# Mutating a nanobody against a Bacillus DUF4183 protein

A valine on a short stretch of helix was the landmark of this site on the target, a DUF4183 domain-containing protein from Bacillus. The binder was a nanobody (VHH).

Target sequence: MNYKNRYPDCSPKRPLAILLPSHKSVENIMYHAIAKQDQFIYTNSDGLSEYNSSSILSPVEVSYFNLFINGVIQPLNTYQVESGKLTLLSENPPLAHTPITLQFIKLF

Starting nanobody: QLQLVESGGGLVQAGGSLRLSCTASGSAWMMGWFRQGPGKEREFVAVINILGGQKYYVDSVKGRFTISRDNAKNTLYLQMNSLKSEDTAVYYCAARPSIFNLGFYWGKGTRVTVSS

Co-folded model of the target and the binder:
């Protein structure tokens, strides 16, 4: 068993790593759906596989998220996100066939 | 190093209420509560995003639990109403000091026991 050295960390410090700028990472994960008539609740099963839609992530898994309806960013108080579920809180739902995109951003 | 100290746990009869408190030693962008029941993994209960005040709950507690924060006292609360036996768990305060770090800092936990 390589217990101590079987999971080598990145601790071997090279002078080149010191010379490089500090790198940050961003993951962009997108759920895609199409609005259905009179529908306020969207789940993982509504995700469009042809666009490689993600699942709907929990707010505790990400740094922040944005909802776009027909390409228009939505104020955070107009919807609710939880694991596997998007709930639209507006009085009227989007028109049928309107694109819905939920963007999840993880910052490192 | 962020420290989190919970209080308010105890024994309560089903249908009763408890209020948990968590005092943080520093600032956080997200704070919340997780719980671990007997023989179970730690599960998400509720979080609050400090900047926008958005609150998120697990389905099983919606309408019964309310998360809130007193910014002046740097204290997080969980008001737990209509308690059920399935709410029996050790409740952990959790916090993220930075949007660039997805890991949580954890308190030591406070025990809640709901008897029938």
């Amino acid at each position: 068993m390589n217990y101590k050295n079987r999971y080598p960390d990145c601790s071997p410090k090279r002078p080149l790593a010191i010379l490089l700028p500090s790198h940050k990472s961003v993951e962009n994960i997108m759920y895609h759906a199409i609005a259905k008539q009179d529908q306020f609740i969207y789940t993982n099963s509504d995700g469009l596989s042809e666009y490689n839609s993600s699942s709907i992530l929990s707010p505790v898994e990400v740094s922040y998220f944005n909802l776009f309806i027909n390409g228009v960013i939505q104020p955070l108080n107009t919807y609710q996100v939880e694991s596997g579920k998007l709930t639209l809180l507006s009085e009227n739902p989007p028109l049928a066939h309107t694109p819905i995109t939920l963007q999840f951003i993880k910052l490192f | 190093q962020l420290q989190l100290v919970e209080s308010g746990g105890g024994l309560v009869q089903a249908g009763g209420s408890l209020r948990l408190s968590c005092t943080a030693s520093g600032s956080a962008w997200m704070m919340g509560w997780f719980r671990q029941g007997p023989g179970k993994e730690r599960e998400f209960v509720a979080v609050i995003n400090i900047l926008g005040g958005q609150k998120y709950y697990v389905d099983s507690v919606k309408g019964r639990f309310t998360i809130s924060r007193d910014n002046a006292k740097n204290t997080l609360y969980l008001q737990m109403n209509s308690l059920k036996s399935e709410d029996t768990a050790v409740y952990y305060c959790a916090a993220r000091p930075s949007i660039f770090n997805l890991g949580f800092y954890w308190g030591k936990g406070t025990r809640v026991t709901v008897s029938s």

All structures and binding effects here were predicted by computation, and none was measured. Numbering is sequential along each chain, with no antibody scheme.

At the start, target Val60 lay against binder Phe44 and Val47, its backbone hydrogen-bonded to binder Arg96. Binder Tyr56 rested on target Pro59, Phe65 and Gln80. The binder's Ile99, Phe100 and Leu102 covered target Val62, Ser63 and the strand from Lys106 to Phe108, while binder Lys62 formed a salt bridge with target Glu82. Each trial mutated the best design so far, called the parent.

## Trial 1: V47Y/K55S

V47Y/K55S scored below the parent and was dropped. Binder Tyr47 reached target Pro59 as well as Val60, and binder Ser55 made a backbone hydrogen bond to target Gln80, which the lysine had only grazed. However, binder Ile99 lost its packing against target Ser63, so the larger ring may have shifted the fit.

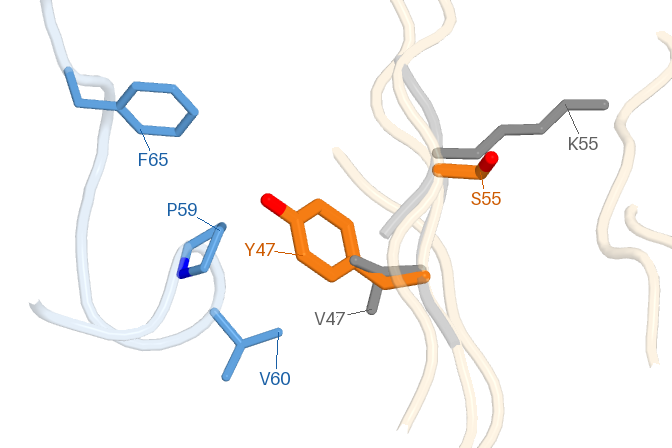
V47Y/K55S beside target Pro59, Val60 and Phe65, with old side chains gray, new ones orange and target residues blue. Dashes in these pictures mark polar contacts in a single prediction; the text goes by what most predictions agree on, which may be fewer bonds.

## Trial 2: G103D/F104W

G103D/F104W scored level with the parent, which was retained. Binder position 103 made no lasting contact either way. Binder Trp104 settled against target Val60, which the phenylalanine had merely brushed, but binder Arg96 lost its hydrogen bond there. The two effects may have cancelled.

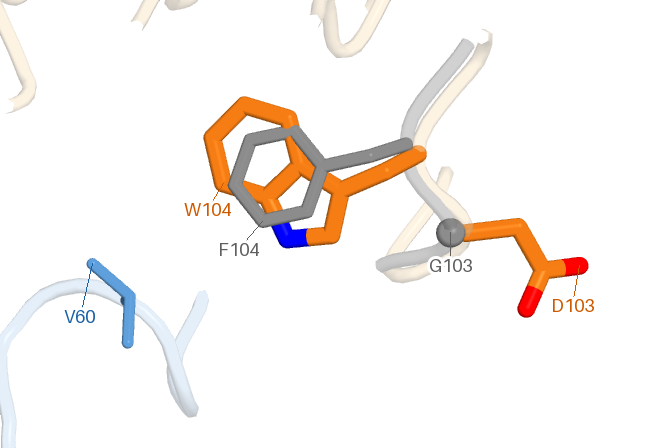
G103D/F104W with target Val60.

## Trial 3: K55L/P97L

K55L/P97L gave a predicted loss and was discarded. Binder Lys55 had just reached target Gln80, and binder Pro97 had no regular partner. The variant could not be placed reliably, so contacts offered no explanation, although removing a proline may have loosened the binding loop.

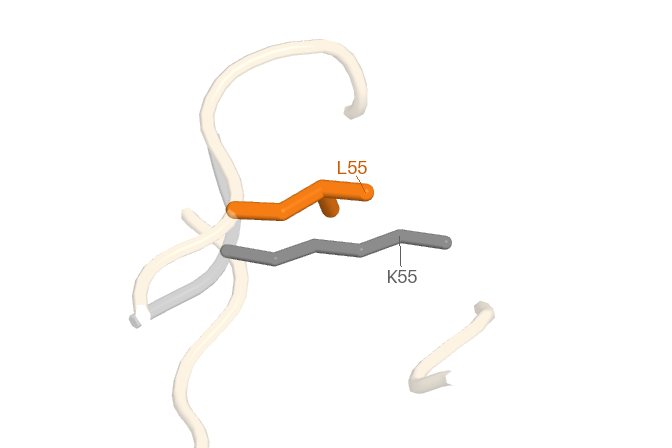
K55L, with no target residue near enough to draw.

## Trial 4: W29F/L51V

W29F/L51V scored above the parent and replaced it. Binder Phe29 lightly touched target Ser63, where the tryptophan had made no stable contact, and binder position 51 stayed out of the interface. So small a difference hardly explained the gain, and neither mutation could be credited alone.

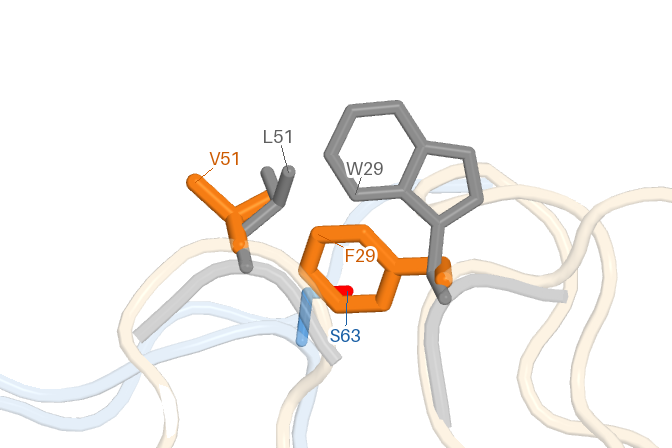
W29F/L51V with target Ser63.

## Trial 5: Y56F/F100L

Y56F/F100L was expected to hurt and was not kept. Without its hydroxyl, the ring at binder position 56 stayed on target Pro59 but traded Phe65 and Gln80 for Val81. Binder Leu100 only skimmed target Lys24, Leu107 and Phe108, whereas the phenylalanine had lain against the latter two. Binder Phe104 also lost the packing it had in the parent against target Val60. Looser hydrophobic contact at any of these places could have been responsible.

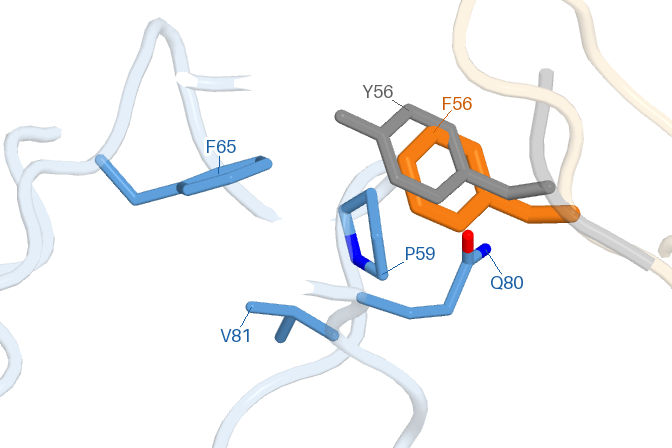
Y56F with target Pro59, Phe65, Gln80 and Val81.

## Trial 6: I99V/L102Y

I99V/L102Y scored far below the parent and was rejected. Binder Ile99 had nestled against target Ser63 and Leu107, and binder Leu102 against target Val62, Lys106 and Phe108. No dependable binding arrangement emerged for the variant. Valine may have left a gap, or the bulkier, more polar tyrosine may not have fitted.

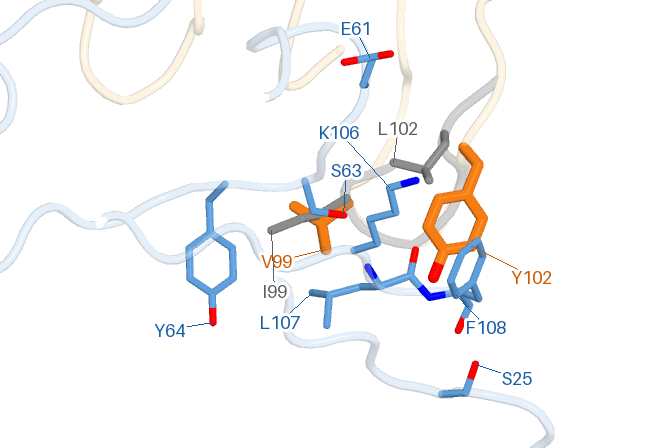
I99V/L102Y laid onto the parent's pose, with target residues including Ser63, Lys106, Leu107 and Phe108.

## Trial 7: G52N/G103D

G52N/G103D brought a predicted gain and was carried forward. Binder Asn52 just reached target Leu76, where glycine had made no consistent contact, and binder Asp103 had no steady partner. The contacts said little about why this helped. Replacing glycines can restrain loops, though G103D had brought no net gain alongside F104W in trial 2.

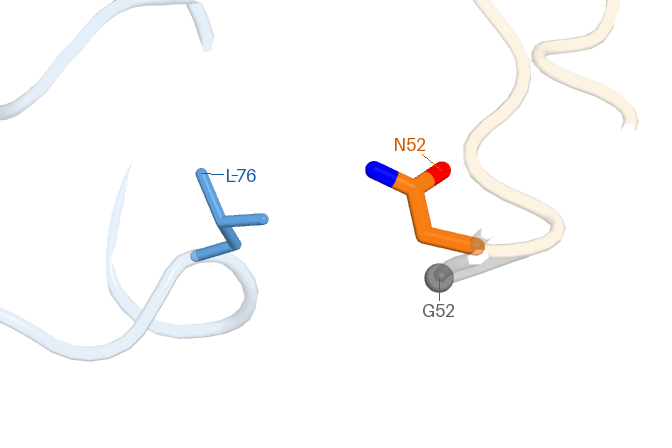
G52N with target Leu76.

## Trial 8: Q54H/R96N

With Q54H/R96N came a large predicted loss, and the parent stood. Binder Gln54 had leaned on target Leu76, and binder Arg96 had hydrogen-bonded to the backbone of target Val60 and Val62. The variant's placement was uncertain. Asparagine was probably too short to replace arginine's bonds, but the histidine may have contributed too.

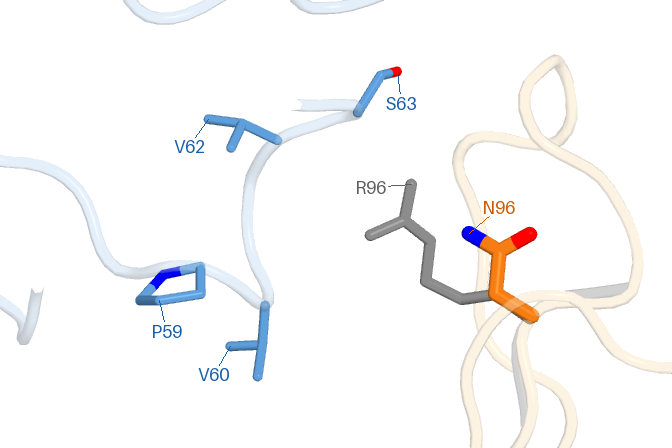
R96N laid onto the parent's pose, with target Pro59, Val60, Val62 and Ser63.

## Trial 9: F29W/D103G

F29W/D103G, which restored two starting residues, scored below the parent and was dropped. Binder Trp29 made fuller contact with target Ser63 than the phenylalanine had, while binder position 103 remained uninvolved. The contacts did not explain the loss, but it suggested that Phe29, Asp103 or both were useful to the binder.

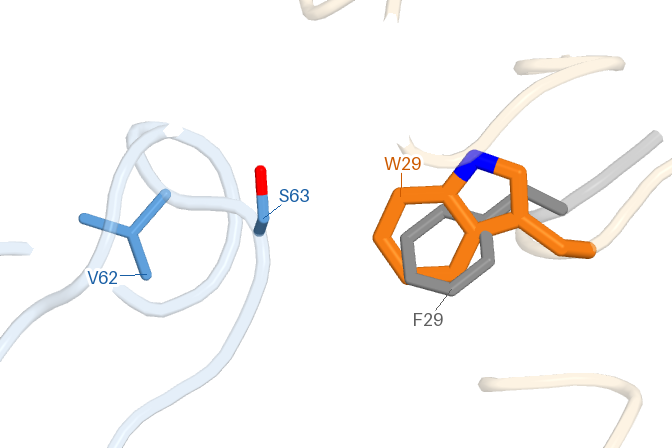
F29W with target Val62 and Ser63.

## Trial 10: V47F/F104R

V47F/F104R was expected to hurt badly and went no further. Binder Phe47 still met target Val60, while binder Arg104 exchanged aromatic packing on that valine for a hydrogen bond to its backbone. Further along, binder Phe100 came off target Phe108, and binder Leu102 off target Val62. Extra bulk or charge around the valine may have unseated the loop.

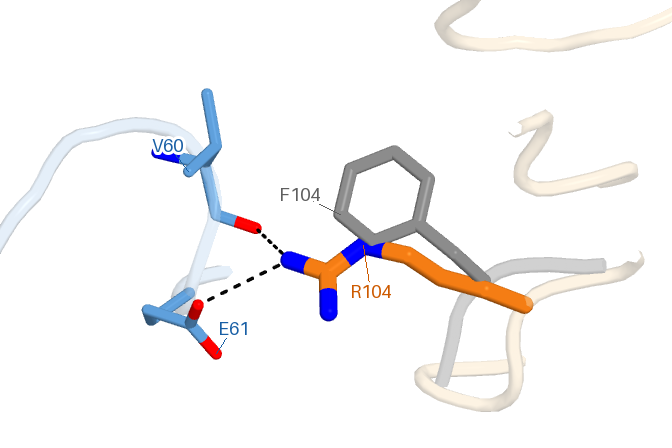
F104R with target Val60 and Glu61.

## Trial 11: I99W/F100L

I99W/F100L produced a large predicted loss and was set aside. Binder Trp99 kept the backbone hydrogen bond to target Ser63 and the contact with Leu107, but lay against target Tyr64 instead of Ser63. Binder Leu100 again only brushed target Lys24, Leu107 and Phe108, all of which the parent's phenylalanine had engaged. The indole may have been too large, the leucine too small, or both.

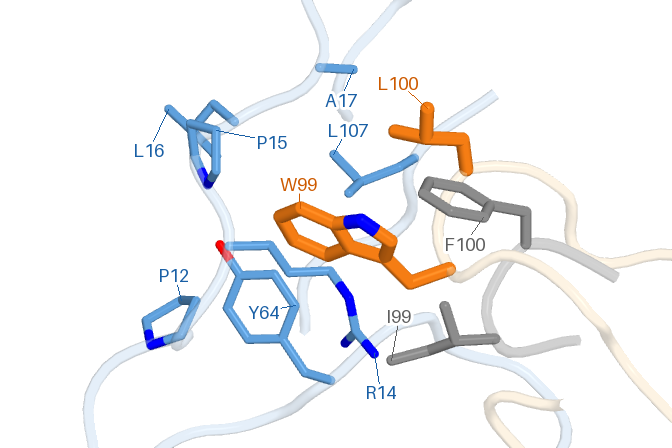
I99W/F100L with target residues including Arg14, Pro15, Tyr64 and Leu107.

## Trial 12: N101E/F104W

N101E/F104W was expected to help and became the parent. Binder Trp104 kept the packing against target Val60 and added a hydrogen bond to its backbone, presumably through the indole NH that phenylalanine lacks. Binder Glu101 grazed target Leu107, where asparagine had no lasting contact. Binder Tyr56 also gained target Val60, although binder Phe100 lost target Phe108.

In trial 2, the same tryptophan had made no such bond and binder Arg96 had lost its own. Any benefit therefore seemed to depend on the surrounding residues.

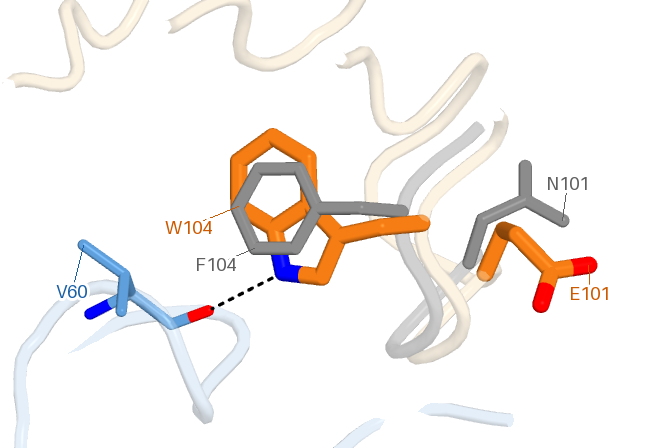
N101E/F104W with target Val60.

## Trial 13: I99F/F100G

I99F/F100G scored far below the parent and was discarded. Binder Phe99 left target Ser63 and Leu107 for Tyr64. Binder Gly100 took over the backbone hydrogen bond to target Ser63 but had no side chain to cover target Lys24 and Leu107. The binder appeared to shift: its Gln54 and Lys55 gained hydrogen bonds, while its Tyr56 lost target Val60 and Phe65 and its Trp104 lost the bond to Val60. The new polar contacts apparently could not compensate.

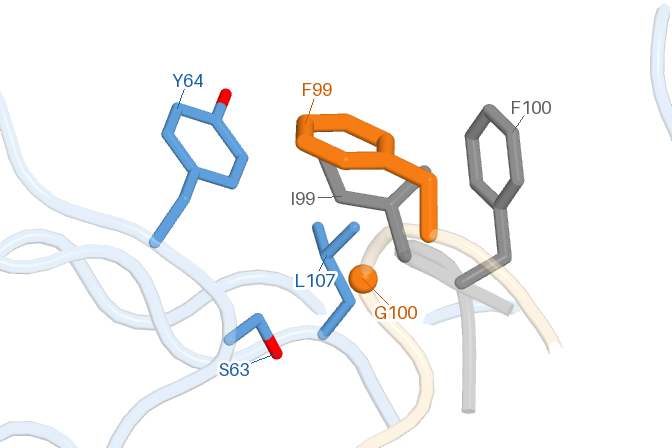
I99F/F100G with target Ser63, Tyr64 and Leu107, the parent laid onto the new pose.

## Trial 14: N49Y/W104F

A large predicted loss followed N49Y/W104F, leaving the parent unchanged. Binder Asn49 had no regular contact, whereas tyrosine brushed target Pro59 and the stretch from Val62 to Phe65 without settling on any of it. Binder Phe104 stayed against target Val60 but lacked the hydrogen bond, and binder Tyr56 and Ile99 each lost some packing. Crowding by the tyrosine may have compounded the missing bond.

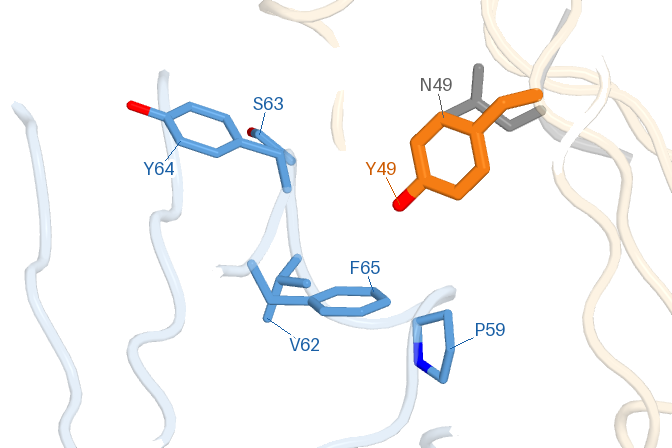
N49Y with target Pro59, Val62, Ser63, Tyr64 and Phe65.

## Trial 15: Y56N/R96K

Y56N/R96K was expected to hurt greatly and was rejected. Binder Lys96 preserved the hydrogen bonds to the backbone of target Val60 and Val62. Binder Asn56 kept target Pro59 and bonded to the backbone of target Val81, but gave up Val60 and Phe65. Losing the aromatic ring seemed the likelier cause, though lysine was never tested alone.

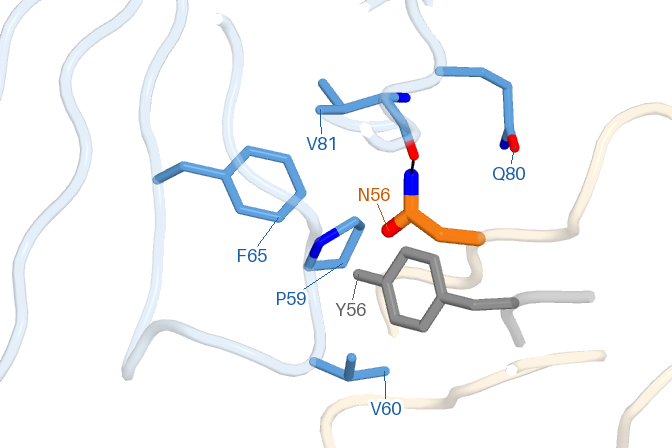
Y56N with target Pro59, Val60, Phe65, Gln80 and Val81.

## Trial 16: V47L/N52F

V47L/N52F scored far below the parent and was not kept. Binder Leu47 added target Pro59 to its contact with Val60, but binder Tyr56 lost its packing on that valine and binder Arg96 its bond to it. Binder Phe52 gave up the asparagine's faint touch on target Leu76. Even a slightly larger side chain at binder position 47 may have displaced its neighbours.

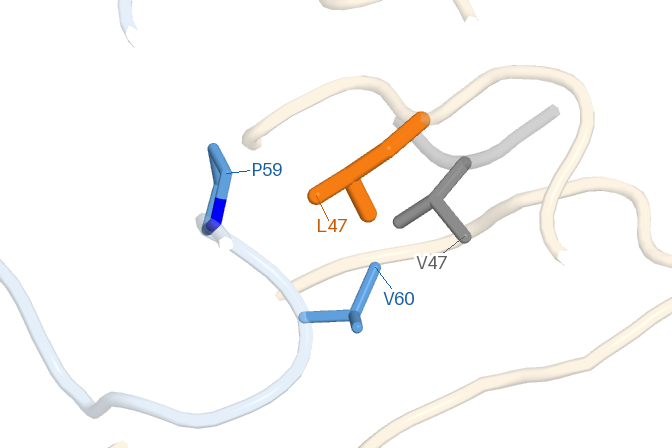
V47L with target Pro59 and Val60.

## Trial 17: V47D/Y56F

V47D/Y56F gave a large predicted loss and was dropped. Binder Val47 and Tyr56 had together covered target Pro59, Val60 and Phe65, and the variant found no convincing position. Burying a carboxylate against that hydrophobic patch was probably costly, and the missing hydroxyl may also have mattered.

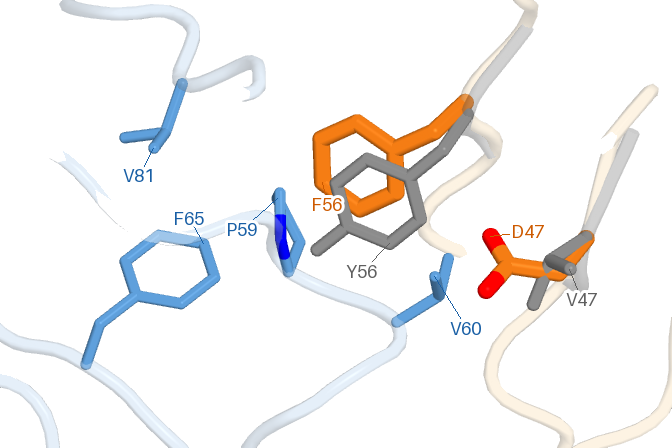
V47D/Y56F laid onto the parent's pose, with target Pro59, Val60, Phe65 and Val81.

## The final design: W29F/L51V/G52N/N101E/G103D/F104W

The best design came from trial 12 and included the mutations of trials 4 and 7. It scored far above the start, and its interface was predicted with moderate confidence.

Final sequence: QLQLVESGGGLVQAGGSLRLSCTASGSAFMMGWFRQGPGKEREFVAVINIVNGQKYYVDSVKGRFTISRDNAKNTLYLQMNSLKSEDTAVYYCAARPSIFELDWYWGKGTRVTVSS

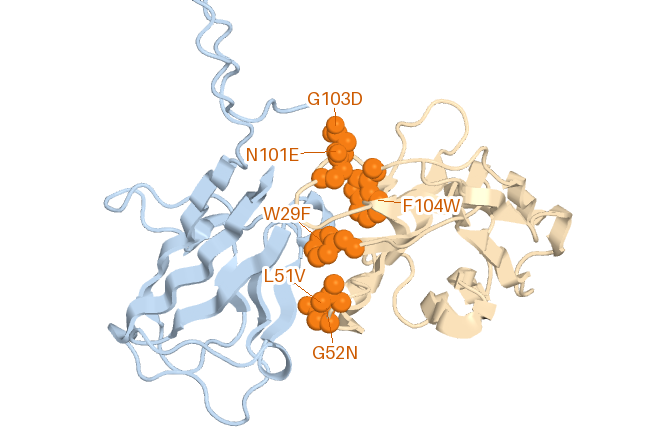
The whole final complex, with the target pale blue, the binder pale orange and side chains that differ from the start as orange spheres.

The predictions favored a snug hydrophobic surround for target Val60, with hydrogen bonds to its backbone. On the binder, that meant Phe44, a small Val47, an aromatic Tyr56 extending to target Pro59 and Phe65, and the long donor Arg96. Binder Trp104 suited the site when it supplied both packing and a hydrogen bond.

Along the target's strands, the preferred binder residues were a branched Ile99 against target Ser63 and Leu107, an aromatic Phe100 against target Lys24 and Leu107, and an aliphatic Leu102 against target Lys106 and Phe108. Binder Phe29 ended up against target Ser63, and the salt bridge from binder Lys62 to target Glu82 persisted untested.

Because mutations came in pairs, these individual preferences remained inferences. The predictions disfavored binders with more bulk or a charge at position 47, a large ring at 49, or replacements at 56, 96, 97, 99, 100 or 102, even when new contacts appeared. They favored keeping that core intact and adjusting the residues around it.